Scientist: The target is Hydrolase Cof from Planococcaceae.
Target sequence: MDKKILFFDIDGTLYNSEKKLPSATYEAIKKAEENGHEVVIATGRSPFFLKPVLEELGLDSFISFNGQYVVYKGKVISERPIPMEIVEKLVVQAEEENNPVVFLDDVRMTSAAKDDVKVRTSMDSLFYPMPEVDGEYYKQSNTYQILLYVDEHGEERYANLFPELKLIRWHEFSVDVINKDVSKAYGIQQFLKHTAFEIEDAIAFGDGLNDVEMLQAAGTSVAMGNGHPKAKEAATFVTDHVDDDGLSKAMKKLGLW
Starting binder sequence: SEEKRELFRENLEKVAGYPQLTPDNFVGFYLVSAQYLAEDPEYSEEDVEDFLEIAQEVEAKYF

Predicted starting complex, target first:
Amino acid sequence: MDKKILFFDIDGTLYNSEKKLPSATYEAIKKAEENGHEVVIATGRSPFFLKPVLEELGLDSFISFNGQYVVYKGKVISERPIPMEIVEKLVVQAEEENNPVVFLDDVRMTSAAKDDVKVRTSMDSLFYPMPEVDGEYYKQSNTYQILLYVDEHGEERYANLFPELKLIRWHEFSVDVINKDVSKAYGIQQFLKHTAFEIEDAIAFGDGLNDVEMLQAAGTSVAMGNGHPKAKEAATFVTDHVDDDGLSKAMKKLGLW
Amino acid sequence: SEEKRELFRENLEKVAGYPQLTPDNFVGFYLVSAQYLAEDPEYSEEDVEDFLEIAQEVEAKYF
Repeated sequence: MDKKILFFDIDGTLYNSEKKLPSATYEAIKKAEENGHEVVIATGRSPFFLKPVLEELGLDSFISFNGQYVVYKGKVISERPIPMEIVEKLVVQAEEENNPVVFLDDVRMTSAAKDDVKVRTSMDSLFYPMPEVDGEYYKQSNTYQILLYVDEHGEERYANLFPELKLIRWHEFSVDVINKDVSKAYGIQQFLKHTAFEIEDAIAFGDGLNDVEMLQAAGTSVAMGNGHPKAKEAATFVTDHVDDDGLSKAMKKLGLW
Repeated sequence: SEEKRELFRENLEKVAGYPQLTPDNFVGFYLVSAQYLAEDPEYSEEDVEDFLEIAQEVEAKYF
């Protein structure tokens, strides 16, 4: 079998319903690597939230921020941050409206506001620590995501002012702000464009609605038995449930280990 | 411990109730939450297990 590049979603694919890595999955991943295949995580998470998964699996290749930050063997090969001019305009708007903002780069969360009660309330709701404070940090680092602290009226205004961005409310005080036209599939295409692999060499594994585009884009794809019906429809075939070693079984069926 | 369980559920349900969130968004949020809880000396291993159990119940209820 020619060398393949394998793209894995994390939850419901690599990690089982108890959010643990099955031993059969770990073995399959390691054997696939020994056979010369490349293993890549594909996630919406930031790199700094992904670190424990990378360490547990001994991996250093990933697509993070839904395709906006792509790393191959520890080297950044593609970046598509929110354009600096868009970030600057958003910061000006936020200062004018007195709306707190939190920036996410590849390393950390950073707040523009000191000791803001809305930021604290929203972080507490997720049991997150308060971000470090540095209102100028965005000028020194790429921004991949913003937490914008606006009510529904403010959300509508920002959506109209920034048609390039997608706003997703997650708290009464705050929306997530990301690039509109990025996905795990976009990340795979950027990965392949900057490497020697072709789409026919790509095998994608997933279970959720956010995996549908990735499962459609890869040359071969596998939906988990626990997956959403639309993910199953998008995939080349469906394997067993993640709790029934479905991932390792699919990898074996494909001859990867 | 009962007070922490009620707090976990209240916060998780409030987040899960936002209509634009997908199951994967919600799972991503609470797994990061669990990671921070595990590093916080105010929370025991049992507290983290309780949090994940409740998060899975909330996930099943809303998604």
None of the binders discussed here has been made or tested; their structures and their effects on binding are computed predictions.

Scientist: The first round pairs p.Gln20Tyr with p.Phe51Val in the binder. Does that look like a gain or a loss for binding?

Colleague: Seemingly a loss, and a large one by prediction, so the starting design remains the running best. There, Gln20 sits in a loop, lies against the target's Ile168 and hydrogen-bonds through its side chain to the backbone of Arg169. Phe51, on helix 3, rests on the target's Phe127. The variant has no reliable predicted placement, so its new contacts can't be read. Valine's lack of an aromatic ring to offer Phe127 may contribute, but the two edits can't be separated.

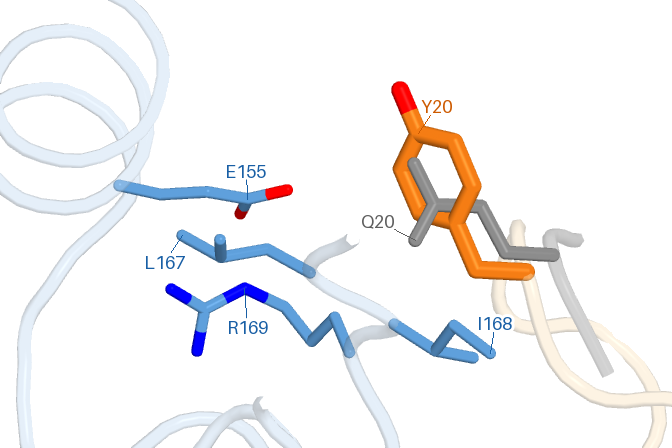
Close-up of p.Gln20Tyr, laid onto the earlier design's pose, with the target's Glu155, Leu167, Ile168 and Arg169; the old side chain is gray, the new one orange and the target blue. In every panel, a dashed line is a polar contact in that particular model; the description keeps to bonds found in a majority of the models.

Scientist: Next, p.Asp24Asn with p.Val32Tyr, both on helix 2. Tighter, looser or the same?

Colleague: Looser, by a wide predicted margin; the running best stands. Its Asp24 hydrogen-bonds to the target's Asn210 but lies near the like-charged Asp211. Its Val32 nestles against the target's Phe49 and Tyr128. Tyrosine is much bulkier than valine and may not fit there. Again the model finds no dependable pose, so that is only an inference.

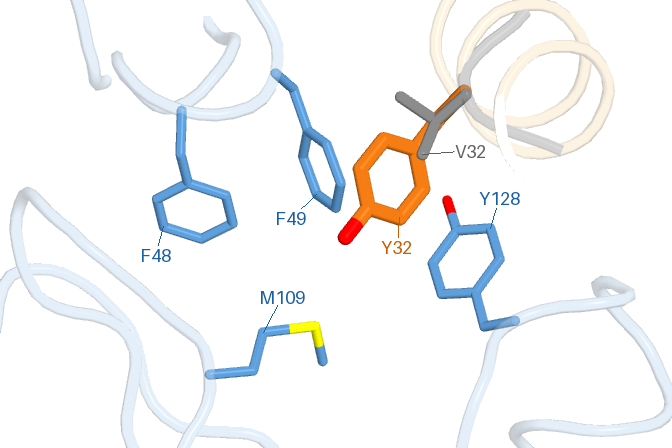
Close-up of p.Val32Tyr, laid onto the earlier design's pose, with the target's Phe48, Phe49, Met109 and Tyr128.

Scientist: This round keeps p.Val32Tyr but joins it to p.Lys14His on helix 1. Does the binder attach better than before?

Colleague: No, it is predicted to attach far less well, and the running best is unchanged. Lys14 has no steady contact with the target, whereas Val32 touches Phe49 and Tyr128. That makes the oversized tyrosine the likelier problem, though neither round tests it alone, and this variant also lacks a trustworthy pose.

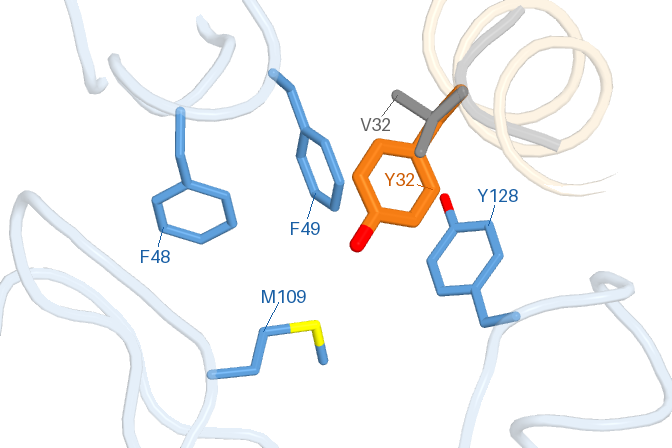
Close-up of p.Val32Tyr, laid onto the earlier design's pose, with the target's Phe48, Phe49, Met109 and Tyr128.

Scientist: How would you classify p.Asp24Glu plus p.Ser33Val: enhancing, neutral or detrimental?

Colleague: Detrimental, and strongly so in the predictions; the running best stays. Glu24 would keep the negative charge on a longer side chain. Ser33, further along helix 2, uses its side chain to hydrogen-bond to the backbone of the target's Leu126. Valine cannot make that bond, which may explain part of the loss. The variant's own contacts are too uncertain to read.

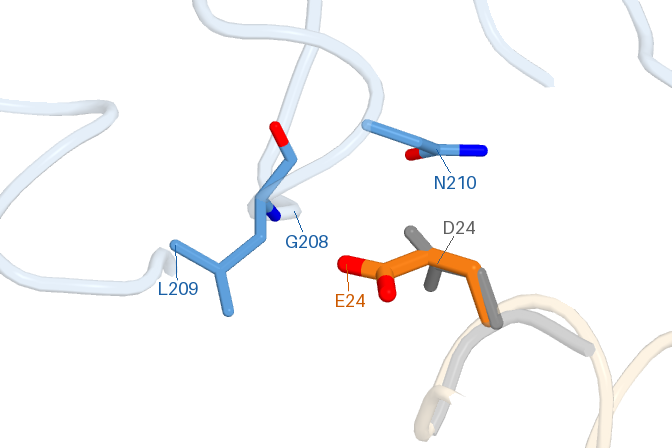
Close-up of p.Asp24Glu, laid onto the earlier design's pose, with the target's Gly208, Leu209 and Asn210.

Scientist: What consequence do you predict for p.Phe29Met with p.Gln56Arg?

Colleague: Probably stronger engagement, so this design becomes the running best. On helix 2, Met29 keeps everything Phe29 had: packing on the target's Leu126 and Trp170, and a backbone hydrogen bond to Tyr128. On helix 3, Gln56 gives up its hydrogen bond to the backbone of Ser17, while Arg56 lies against Glu18 and Lys19. Arginine's positive charge may suit Glu18, but the round doesn't isolate that edit.

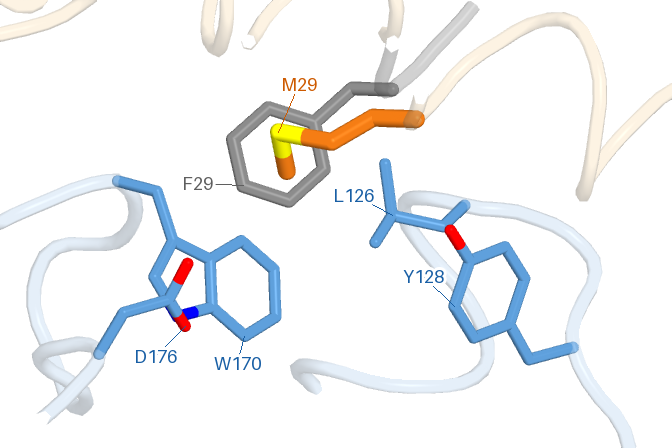
Close-up of p.Phe29Met with the target's Leu126, Tyr128, Trp170 and Asp176.

Scientist: True or false: p.Phe8Leu and p.Met29Leu together make a weaker binder?

Colleague: True; it is predicted to become much weaker, and the running best holds. Phe8, on helix 1, packs against the target's Phe127, and leucine would bring no ring to that aromatic partner. Met29 to leucine swaps one oily side chain for another, so its part is harder to judge. No confident placement emerges for the variant.

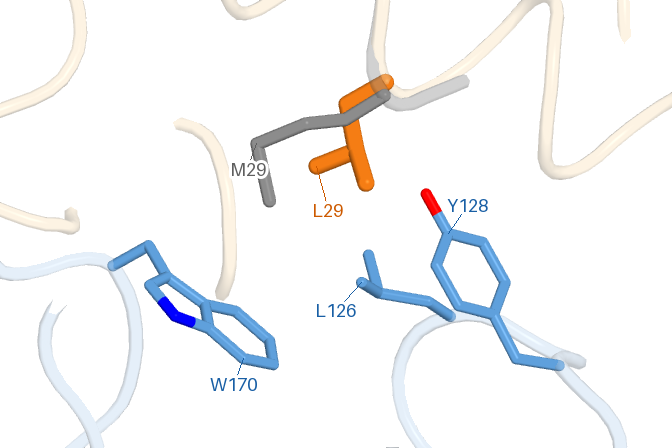
Close-up of p.Met29Leu, laid onto the earlier design's pose, with the target's Leu126, Tyr128 and Trp170.

Scientist: And p.Val27Asn with p.Tyr36Leu, on helix 2: a gain or a loss?

Colleague: Seemingly a loss, again a large predicted one, with no change to the running best. Val27 touches the target's Asp11. Tyr36 covers more ground, packing on Phe49, Tyr128 and Pro129. Leucine is smaller and has no ring, so it probably covers that patch less well. The pose is too unsure to confirm this or to weigh the asparagine.

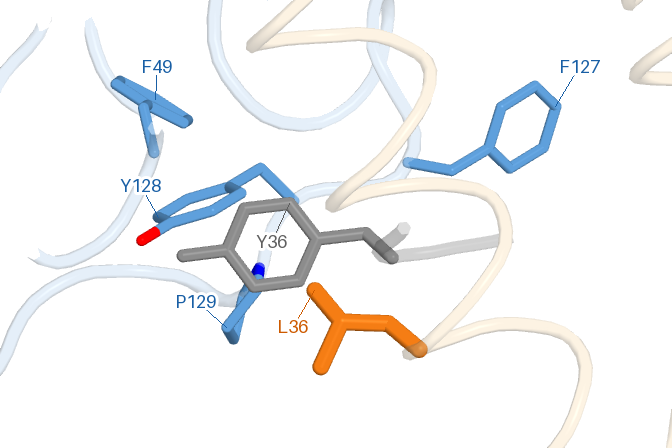
Close-up of p.Tyr36Leu with the target's Phe49, Phe127, Tyr128 and Pro129.

Scientist: Your verdict on p.Asn11Gln plus p.Leu37Val?

Colleague: About the same binding, by prediction, so the running best is kept. On helix 1, Gln11 still hydrogen-bonds to the target's Ser125 and packs on Ser125 and Phe127, as Asn11 does. On helix 2, Val37 still meets Phe127, as Leu37 does. Both swaps preserve the side chain's general character, which probably explains the small effect.

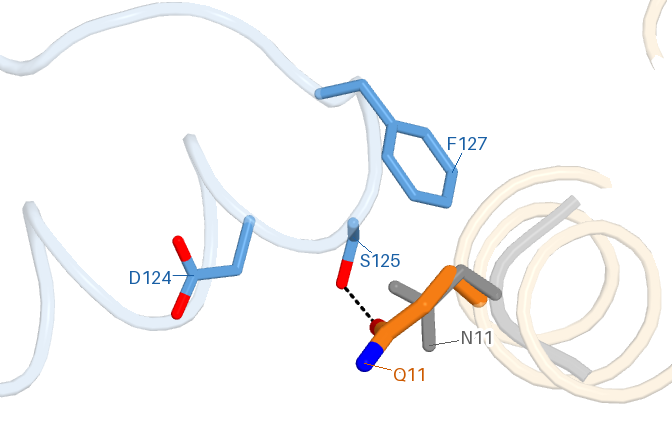
Close-up of p.Asn11Gln with the target's Asp124, Ser125 and Phe127.

Scientist: Does the binder attach better after p.Val15Leu and p.Met29Lys?

Colleague: Yes, it is predicted to attach better, and it becomes the running best. Lys29 keeps the packing on the target's Leu126 and Trp170 and the backbone hydrogen bond to Tyr128, then adds a salt bridge with Asp176. Opposite charges there are a plausible source of the gain. On helix 1, Leu15 now packs on Trp170, which Val15 only grazed, so it may share the credit.

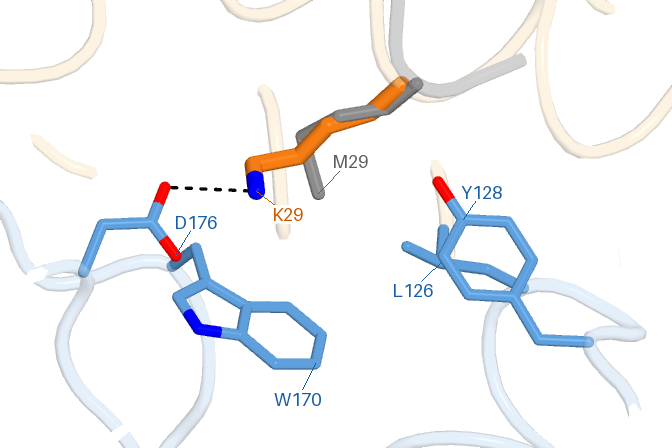
Close-up of p.Met29Lys with the target's Leu126, Tyr128, Trp170 and Asp176.

Scientist: Classify p.Phe8Ile with p.Tyr18Leu for me.

Colleague: Detrimental, a plain predicted loss; the running best stays. In its loop, Tyr18 packs on the target's Arg169, Trp170 and His171, and its side chain hydrogen-bonds to the backbone of Glu172. Leu18 keeps only Arg169 and Trp170. Ile8 holds on to Phe127 but loses Leu126. Leucine can't replace tyrosine's hydrogen bond, a likely part of the cost.

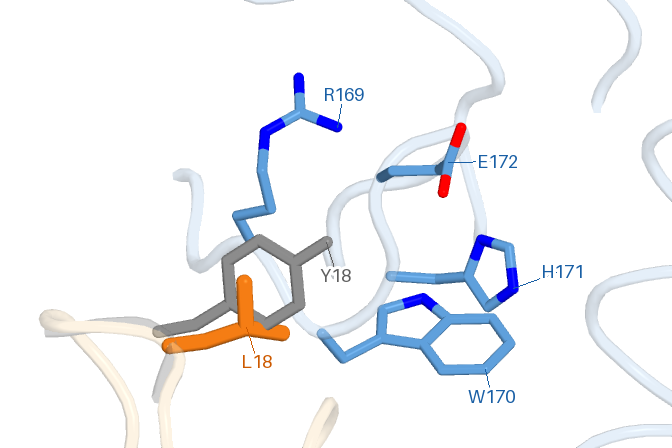
Close-up of p.Tyr18Leu with the target's Arg169, Trp170, His171 and Glu172.

Scientist: What should p.Leu21Trp and p.Val32Met do to engagement?

Colleague: Probably weaken it greatly, so the running best is retained. Yet Trp21, in the loop, gains packing on the target's Ile168 and Trp170 and a hydrogen bond to the backbone of Arg169. Met32 keeps Val32's contacts with Phe49 and Tyr128. Elsewhere, the binder's Tyr36 loses Phe49 and its Arg56 loses Glu18. These contacts don't account for so large a drop.

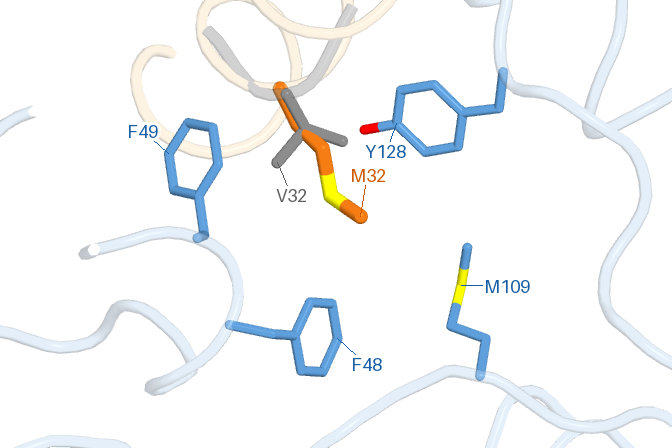
Close-up of p.Val32Met with the target's Phe48, Phe49, Met109 and Tyr128.

Scientist: True or false: p.Tyr18Phe with p.Tyr36Arg gives a weaker binder?

Colleague: True; much weaker in the predictions, and the running best remains. Phe18 keeps the packing on the target's Arg169, Trp170 and His171 and also touches Glu172, but loses the hydrogen bond to that residue's backbone. Arg36 still reaches Phe49 and Pro129 but no longer packs on Tyr128. Trading an aromatic ring for a charged chain may hurt at 36; the round can't apportion the loss.

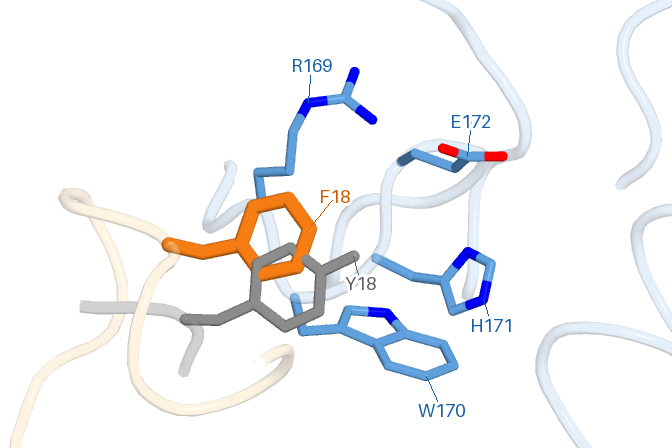
Close-up of p.Tyr18Phe with the target's Arg169, Trp170, His171 and Glu172.

Scientist: Is p.Lys29Glu with p.Glu49Asp a gain or a loss?

Colleague: Seemingly a loss, and a large predicted one; the running best is unchanged. Lys29's salt bridge with the target's Asp176 gives way to two negative charges near each other, a likely cause of trouble. Glu29 also loses the packing on Leu126 and Trp170, though it hydrogen-bonds to Tyr128. Glu49, on helix 3, barely reached the target's Lys20, and Asp49 has no steady contact.

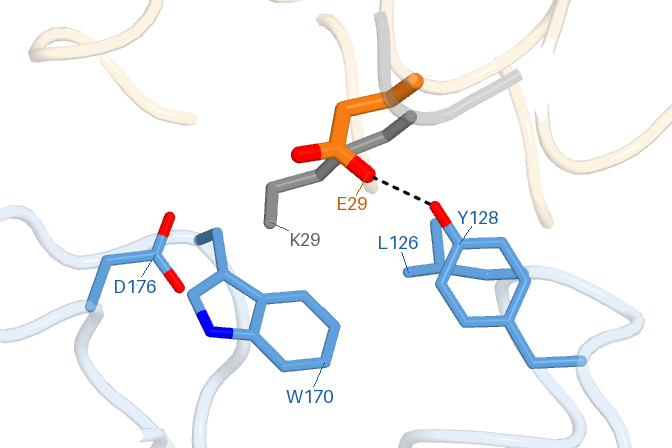
Close-up of p.Lys29Glu with the target's Leu126, Tyr128, Trp170 and Asp176.

Scientist: p.Asn11Asp and p.Tyr30Gly: tighter, looser or the same?

Colleague: Looser, by a large predicted margin, so the running best stays put. Asp11 still packs on the target's Ser125 but loses the hydrogen bond to its backbone. On helix 2, Tyr30 packs on the target's Lys19, and glycine, having no side chain, leaves that contact empty. Either loss could matter.

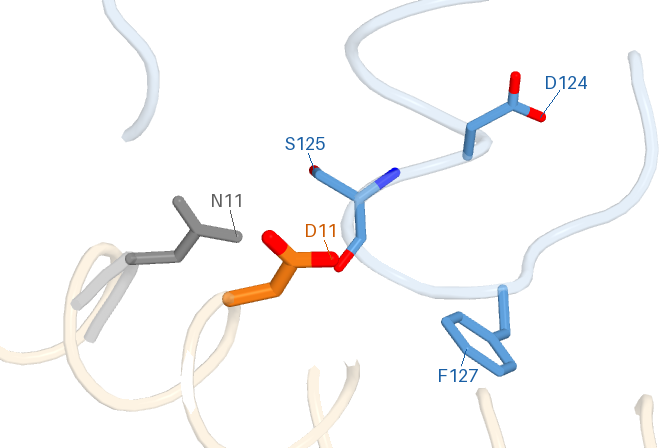
Close-up of p.Asn11Asp with the target's Asp124, Ser125 and Phe127.

Scientist: With p.Tyr18Glu and p.Tyr30Asp, does the binder attach better?

Colleague: No, far less well by prediction, and the running best carries on. Asp30 does form a salt bridge with the target's Lys19. Glu18, however, keeps only Trp170 and His171, losing Arg169 and the hydrogen bond to the backbone of Glu172. That bond has vanished with all three replacements of Tyr18, so its loss is a reasonable suspect, though each came with a second edit.

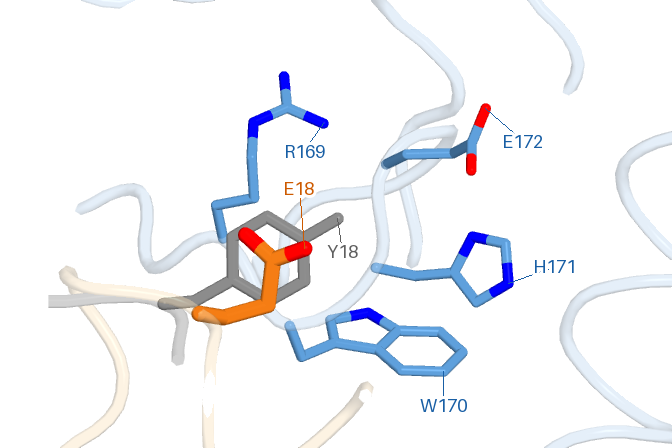
Close-up of p.Tyr18Glu with the target's Arg169, Trp170, His171 and Glu172.

Scientist: How do you classify p.Asp24Lys with p.Asn25Asp?

Colleague: Enhancing, a plain predicted gain, and this becomes the running best. Asp24 had come to barely touch the target's Asn210. Lys24 forms salt bridges with Asp9 and Asp207 and hydrogen-bonds to the backbone of Asp11. A positive charge plausibly suits this acidic pocket. Asp25 has no steady contact, so the lysine is the likelier contributor, though it isn't tested alone.

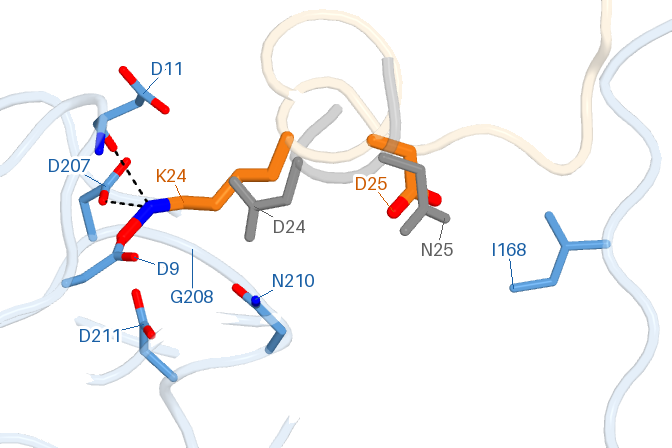
Close-up of p.Asp24Lys and p.Asn25Asp with the target's Asp9, Asp11, Ile168, Asp207, Gly208, Asn210 and Asp211.

Scientist: So where does that leave the design overall?

Colleague: That running best is the overall best, predicted to bind far better than the start. It carries Leu15, Lys24, Asp25, Lys29 and Arg56.
Final binder sequence: SEEKRELFRENLEKLAGYPQLTPKDFVGKYLVSAQYLAEDPEYSEEDVEDFLEIAREVEAKYF

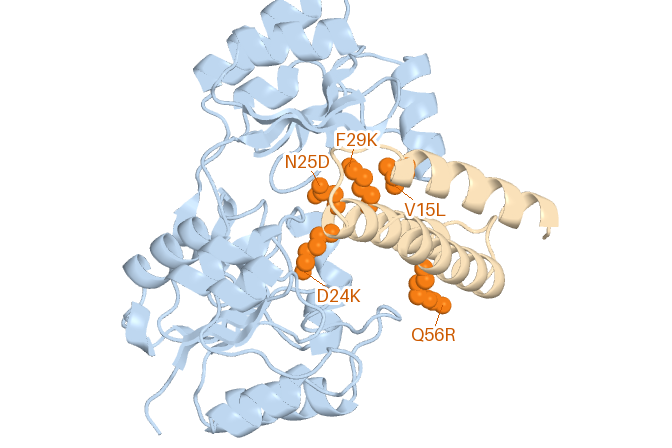
The whole final complex, with the target pale blue, the binder pale orange and the side chains that differ from the start as orange spheres.

Scientist: What does this target want from a binder, then?

Colleague: The predictions favor lysine at binder positions 24 and 29, where it can pair with the target's Asp9 and Asp207, and with Asp176. Avoid an acid at 29. Arg56 beside Glu18 and Leu15 against Trp170 also belong to improved designs, but their separate worth is unproven.

Keep Tyr18 for both its ring and its hydrogen bond; leucine, phenylalanine and glutamate all sit in losing pairs. Aromatic residues also look best at 8 and 36, facing Phe127 and the Phe49, Tyr128 and Pro129 patch. At 32, keep the compact valine and above all avoid tyrosine. Retain a small hydrogen-bonding side chain at 33. At 11, an uncharged amide seems safer than an acid, since glutamine is tolerated.

Most of these edits came in pairs, so treat the lessons as leanings. And a new contact alone is no guarantee: Trp21 and Asp30 both gain some in variants predicted to bind much worse.